Side-chain swaps in a nanobody against a deltaproteobacterial cytoplasmic protein

The target was a cytoplasmic protein from unclassified Deltaproteobacteria.

Target sequence: MMDEQPDNLEFKIDRSNLYSEESFSDLKTGTIKRLTPVKADGSMDKSRKTIFVGHTSILTPNGPLPIQNNIPAKDLQQAIKKFPEVMQLAMDQLIEEVKRYQEQEQGRIQKADSGLIIPGR

Starting nanobody, numbered sequentially rather than by an antibody scheme: QVQLQESGGGSVQAGGSLKLSCAASGRTRIPIYMGWFRQAPGQDREFVATIDVLGDADYADSVKGRFTISRDNAKNTGYLQMNSLKPEDTAVYYCAAEGRSPFYDFRLETYWGQGTQVTVSS

This is the structural model for those sequences.
């Protein structure tokens, strides 16, 4: 969708998609979040699966660039083991997305002689 | 949004082989999981195999040793090599992918292909 915002912009928490978050960090390389599904009263929701997410960032000339992705893991030990490859894949995808955006901006700059507005120039 | 296109289905004699392909397209990241399910007439959809983004695979007991799931992340394509096919493998085979939701952070959503028919004659 070109605009991913909710239709009514209400700040309602989705009671059917609630998670408890735990963060595990080495204070250097990155952070792994364990998202445990919970019911609206905070008790465990055994009908949904635990999610692991890796977070890191790299320094670029424009400042820190956050890198994050889901880690397909059953537990924290697996998430730690898979973290390096998952984060590398996420970085590669982000680089490819930036490259495609730059190619689109070059095409929009050439078309800017027609009066198009170019965000972020 | 992920769009899935299956190919490679068809008819084969028992003991034969087929290779299914599933190309994922659209403005999306590489799916965290890809998988195959099948449905015979009058039956519920049955799990066949799944593979994560790093290549770790799981199989239903009924296909272990005969089927091999794989994926090529550069092509955003999954494969199911089906060997030693049996008439019991006759079904519509559906590709599935689990990727990040466009609306929620890190929530995985399941996307389905349209299915491809596999028919194994005795």

Every structure and outcome here came from a predictive model, and binding was never measured.

The first variant, p.Ile30Val with p.Tyr33Ser in CDR1, scored level with the starting design, which remained the parent, the best design so far. Ile30 had rested against target Gln93 and Tyr33 against target Pro72. Valine only grazed the target and serine lost contact, but binder Tyr104 gained a hydrogen bond to target Asp14, perhaps compensating.

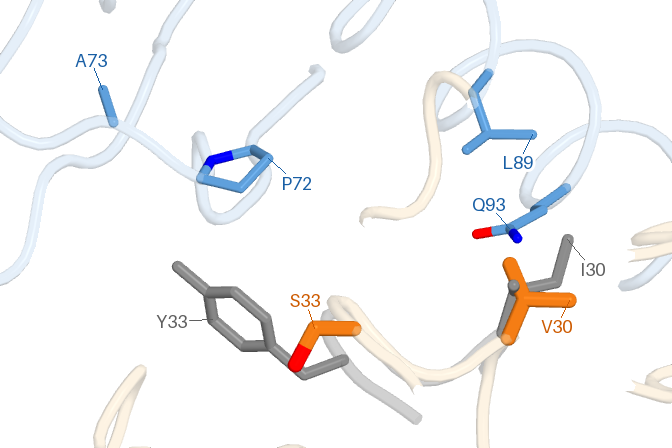
Swaps p.Ile30Val and p.Tyr33Ser near target Pro72 and Gln93, with old side chains gray, new ones orange and target residues blue. Only one of the repeated predictions is pictured each time, with dashes for its possible hydrogen bonds; only those that persist from model to model count as bonds in the text.

Combining p.Arg29Lys, p.Leu54Ser, p.Tyr104Trp and p.Phe106Arg was predicted to diminish binding sharply. In the parent, CDR2 Leu54 lay against target Lys82, Glu85 and Val86, while CDR3 Phe106 covered target Val53, His55, Gln68 and Asn70. The variant could not be placed reliably. Making both hydrophobic residues polar was a plausible cause, though no swap was isolated.

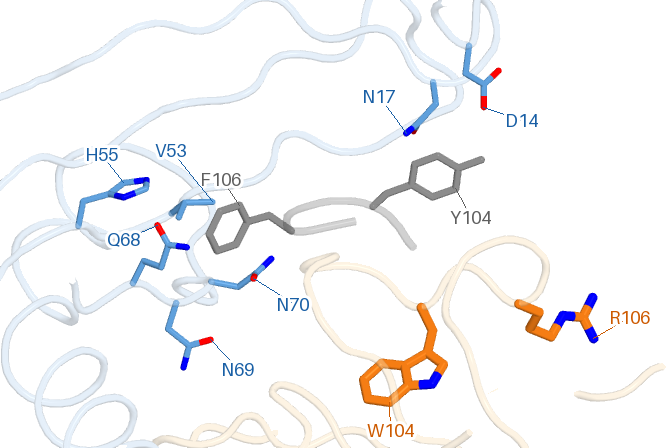
Swaps p.Phe106Arg and p.Tyr104Trp, overlaid on the parent's pose, near target Asp14, Val53 and Asn70.

The pair p.Tyr33Gly and p.Leu54Arg scored far below the parent. No dependable complex emerged. Glycine removed the ring that met target Pro72, and arginine would have brought a positive charge beside target Lys82, where repulsion may have contributed.

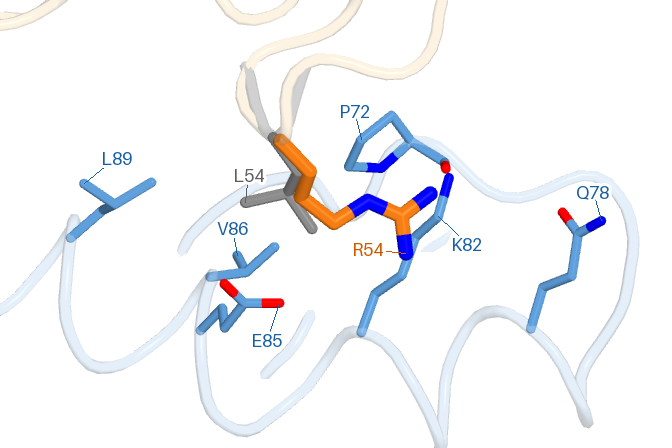
Swap p.Leu54Arg, overlaid on the parent's pose, near target Lys82, Glu85 and Val86.

In CDR3, p.Phe103Leu left predicted binding essentially unchanged and was not kept. A contact with target Glu4 disappeared, while binder Arg100 settled against target Asn70. The aromatic ring seemed dispensable.

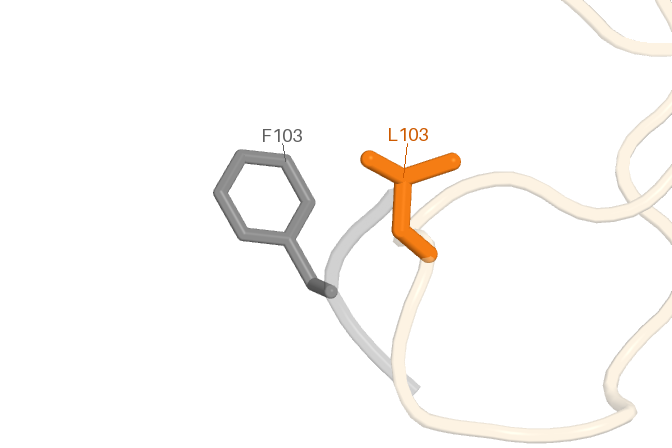
Swap p.Phe103Leu, with the parent overlaid on the new pose and no target residue close enough to draw.

The variant carrying p.Tyr104Asn and p.Phe106Ser underperformed severely in silico. Its position on the target was uncertain. Tyr104 had only brushed target Asp14 and Asn17, whereas Phe106 had supplied broad packing and a backbone hydrogen bond to target Asn70, making its loss the likelier cause.

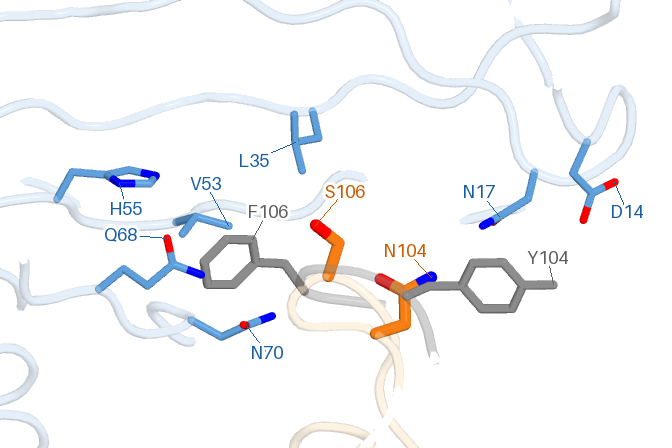
Swaps p.Tyr104Asn and p.Phe106Ser near target Asn17, Val53 and Asn70.

With p.Arg29Leu, the design scored about the same as the parent, which was retained. Arg29 in CDR1 had touched target Gln93 and formed a salt bridge with target Glu97. Leucine did neither, consistent with the small net value of many surface salt bridges, for which water competes.

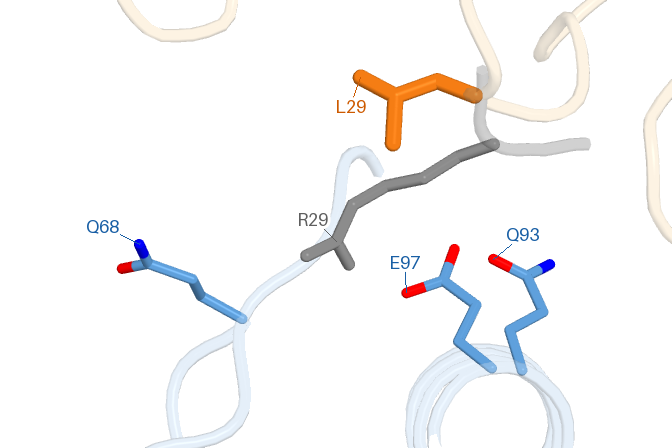
Swap p.Arg29Leu near target Gln93 and Glu97.

At the same position, p.Arg29Ile also matched the parent in silico without replacing it. Isoleucine found no lasting contact, while binder Tyr104 engaged target Asp14 and Asn17. Again the salt bridge appeared unnecessary.

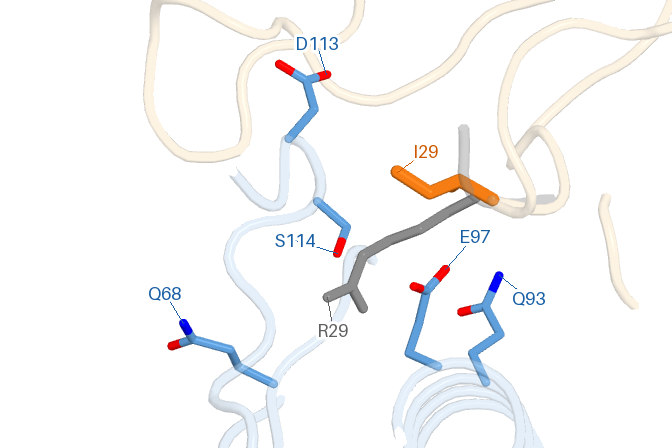
Swap p.Arg29Ile near target Gln68, Gln93 and Glu97.

The single swap p.Leu54Tyr was predicted to diminish binding greatly. Leucine's fit against the target helix bearing Lys82, Glu85 and Val86 gave way to an ill-defined complex. This patch probably suited a moderately sized aliphatic group and could not accommodate a long, rigid phenol.

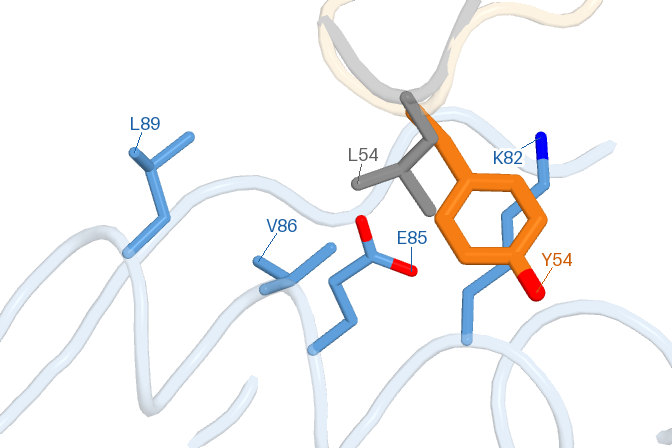
Swap p.Leu54Tyr near target Lys82, Glu85, Val86 and Leu89.

Together, p.Phe106Tyr and p.Leu108Asp scored below the parent. Tyrosine lay against target Leu35 and Val53 but gave up target His55, Gln68 and Asn70, including the backbone hydrogen bond. Asp108 replaced a glancing contact with a salt bridge to target Lys49, which apparently did not repay those losses.

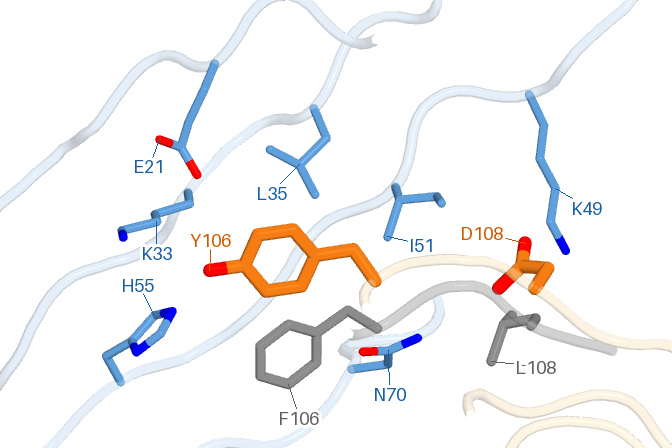
Swaps p.Phe106Tyr and p.Leu108Asp near target Leu35, Lys49 and Asn70.

Another pairing, p.Phe106Ile with p.Leu108Val, underperformed the parent in silico. The nanobody shifted, both new side chains merely skimmed the target, and the backbone bond to target Asn70 was lost. Binder Arg100 gained contact with that asparagine, but Arg107 left target Asn17. Hydrophobicity alone seemed insufficient to seat this part of CDR3.

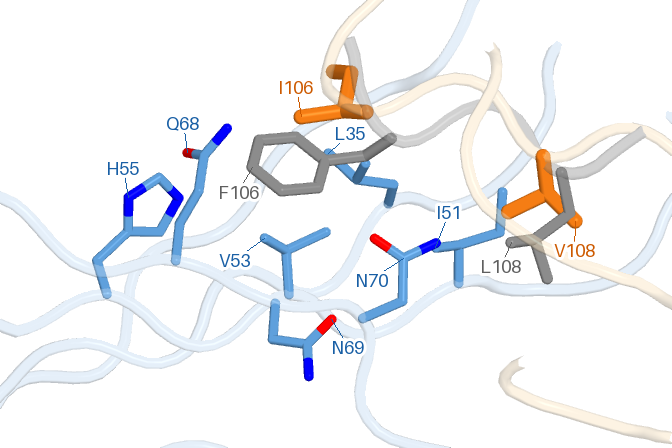
Swaps p.Phe106Ile and p.Leu108Val near target Ile51, Val53 and Asn70.

The CDR1 swap p.Ile32Leu was predicted to boost binding, and this variant became the parent. Leucine met target Asn70 and Pro72 just as isoleucine had, and binder Arg29 lost its hold on target Gln93 and Glu97, so the contacts did not explain the gain. Moving the side-chain branch away from the backbone may have eased the fit.

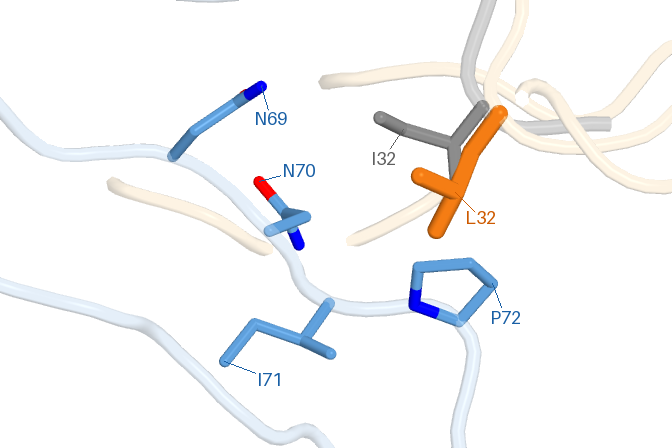
Swap p.Ile32Leu near target Asn70, Ile71 and Pro72.

Adding p.Tyr33Trp and p.Arg100Leu gave a variant that scored below the new parent. Tryptophan preserved the contact with target Pro72, but leucine could not replace the hydrogen bond from Arg100 to target Asn70. Binder Arg107 also lost its hydrogen bond to target Asn17. Either swap could have been responsible.

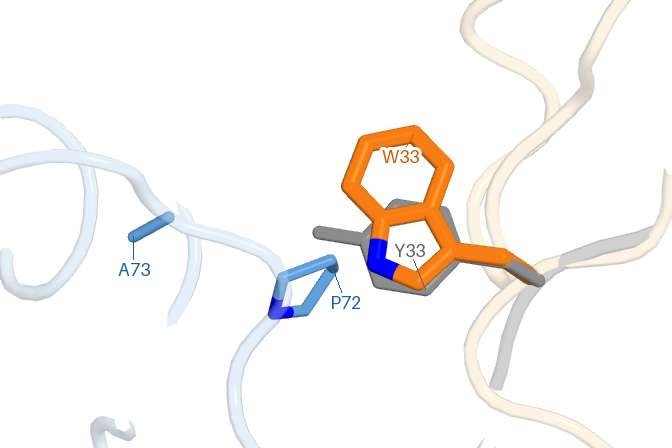
Swap p.Tyr33Trp near target Pro72 and Ala73.

On its own, p.Phe106Asp underperformed heavily in silico. Aspartate sat against target Leu35 and Val53, without phenylalanine's contact with target Gln68 or its backbone bond to target Asn70. Stripping water from a carboxylate beside nonpolar side chains was probably costly.

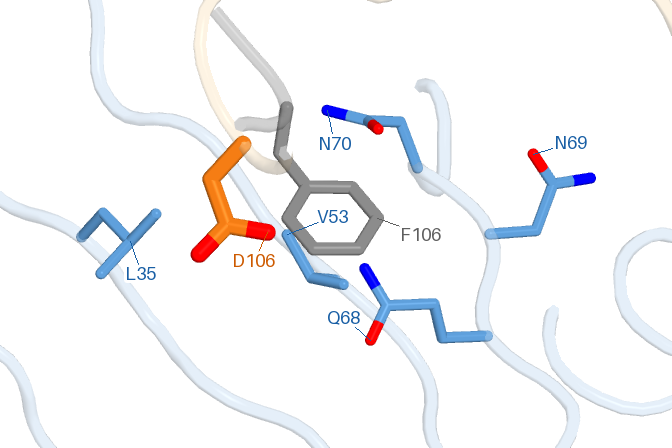
Swap p.Phe106Asp near target Leu35, Val53 and Asn70.

A variant combining p.Asp58Glu, p.Gly99Ile, p.Arg100Pro and p.Phe106Pro outperformed the parent in silico and replaced it. In CDR2, the longer Glu58 formed a salt bridge with target Lys74, which aspartate had hardly reached. Ile99, like glycine, made no stable contact, and Pro100 leaned on target Asn70 where arginine had hydrogen-bonded. Pro106 gave target Leu35 and Val53 a nonpolar partner and kept the backbone bond to Asn70. The prolines may have stiffened CDR3 in a suitable shape, but no single swap could be credited.

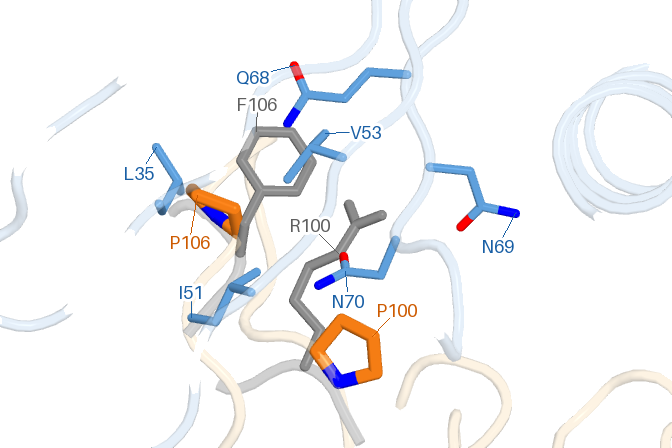
Swaps p.Arg100Pro and p.Phe106Pro near target Leu35, Val53 and Asn70.

In CDR2, p.Asp52Phe with p.Val53Phe scored far below this parent. Binder Asp52 had touched target Pro72 and paired with target Lys82, while binder Val53 had nestled against target Pro72 and Leu89. With both enlarged, the model found no convincing arrangement, suggesting crowding, a missing charge or both.

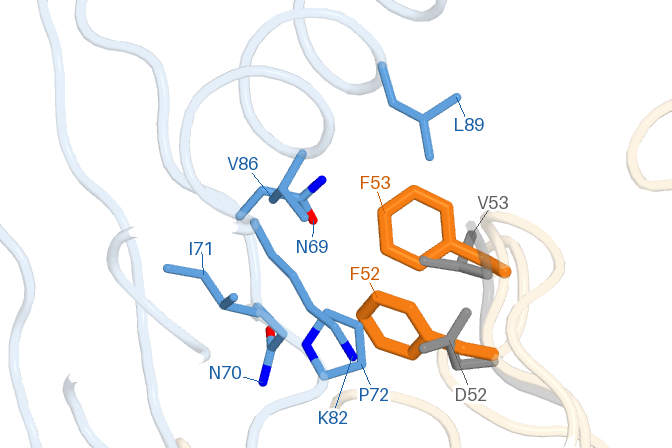
Swaps p.Asp52Phe and p.Val53Phe, overlaid on the parent's pose, near target Pro72, Lys82 and Leu89.

Tested alone, p.Asp52Phe was likewise predicted to diminish binding sharply. This swap was enough to leave the complex unresolved. A small acidic residue seemed important between target Pro72 and Lys82, while the effect of enlarging binder Val53 remained unknown.

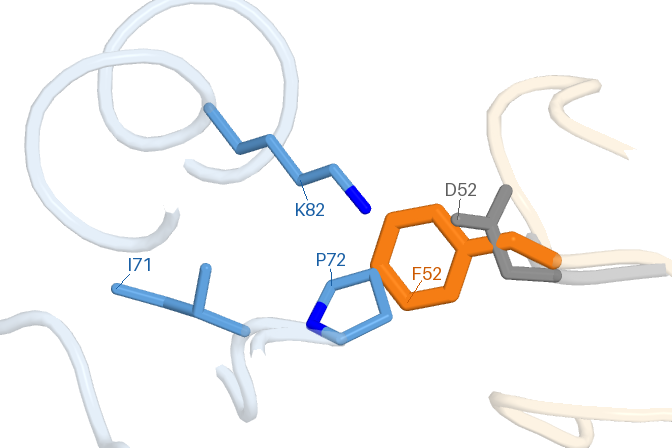
Swap p.Asp52Phe, overlaid on the parent's pose, near target Pro72 and Lys82.

The combination of p.Asp52Asn and p.Leu108Phe underperformed the parent by a wide margin in silico. Again no reliable placement was found. Asparagine kept aspartate's size without its charge, pointing to the salt bridge with target Lys82. However, phenylalanine might also have crowded target Ile51 and Asn70, which Leu108 had only brushed.

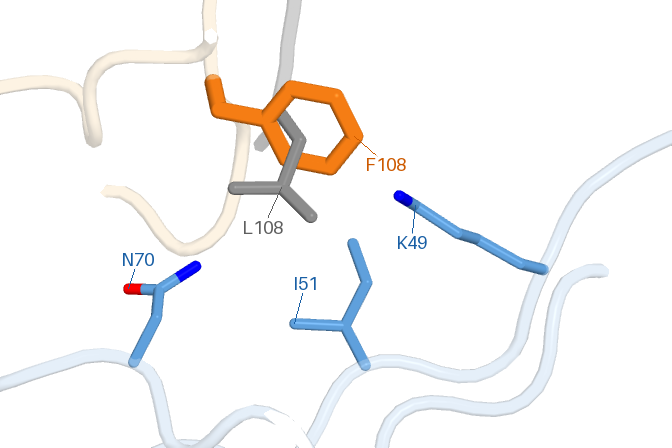
Swap p.Leu108Phe near target Lys49, Ile51 and Asn70.

The CDR3 swaps p.Ser101Leu and p.Phe103Lys together scored above the parent and were kept. Neither position held a persistent target contact before or after, so the contacts left this gain unexplained.

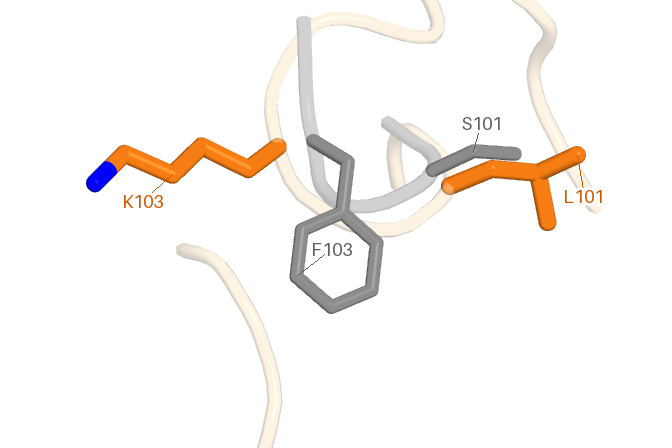
Swaps p.Ser101Leu and p.Phe103Lys, with no target residue close enough to draw.

That variant was the best overall, scoring far above the starting design with a confidently predicted interface. It carried p.Ile32Leu, p.Asp58Glu, p.Gly99Ile, p.Arg100Pro, p.Ser101Leu, p.Phe103Lys and p.Phe106Pro.

Final sequence: QVQLQESGGGSVQAGGSLKLSCAASGRTRIPLYMGWFRQAPGQDREFVATIDVLGDAEYADSVKGRFTISRDNAKNTGYLQMNSLKPEDTAVYYCAAEIPLPKYDPRLETYWGQGTQVTVSS

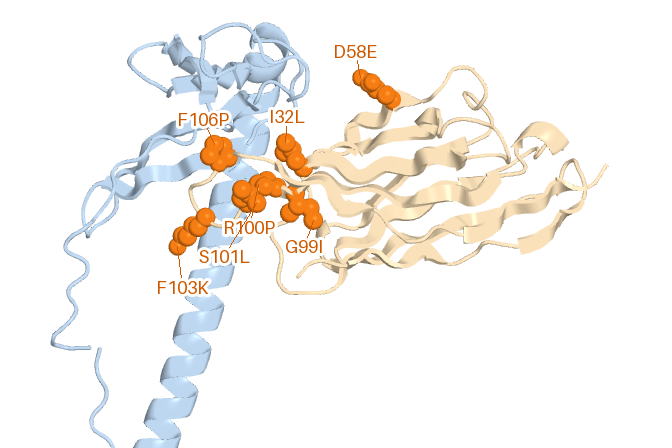
The final complex, with the target pale blue, the binder pale orange and side chains that differ from the start as orange spheres.

The predictions favored a binder that surrounded target Pro72 with nonpolar groups and met target Lys82 with negative charge. Binder Leu32, preferred over isoleucine, lay along target Asn70, Ile71 and Pro72. Binder Tyr33 and Val53 also touched that proline, and the tyrosine hydrogen-bonded to the backbone of target Ala73. Binder Asp52 and Asp56 both paired with target Lys82, while aliphatic Leu54 fitted against the same helix.

In CDR3, the model favored a nonpolar residue at 106 that covered target Val53 and preserved the backbone bond to target Asn70, as phenylalanine and proline did. In the final complex, binder Pro100 also rested on target Asn70, Glu98 paired with target Lys49, and Arg107 engaged target Asn17 and Tyr19, although their separate contributions were untested. The Glu58 salt bridge was no longer among the main contacts.

Binder positions 29, 30 and 103 tolerated the swaps tried without other damaging changes, and even Tyr33 could become serine in one pairing. The clearest things to avoid, by prediction, were phenylalanine at 52, tyrosine at 54 and aspartate at 106. Combined swaps also argued, less directly, against neutralizing Asp52 or placing serine or arginine at 54 or 106.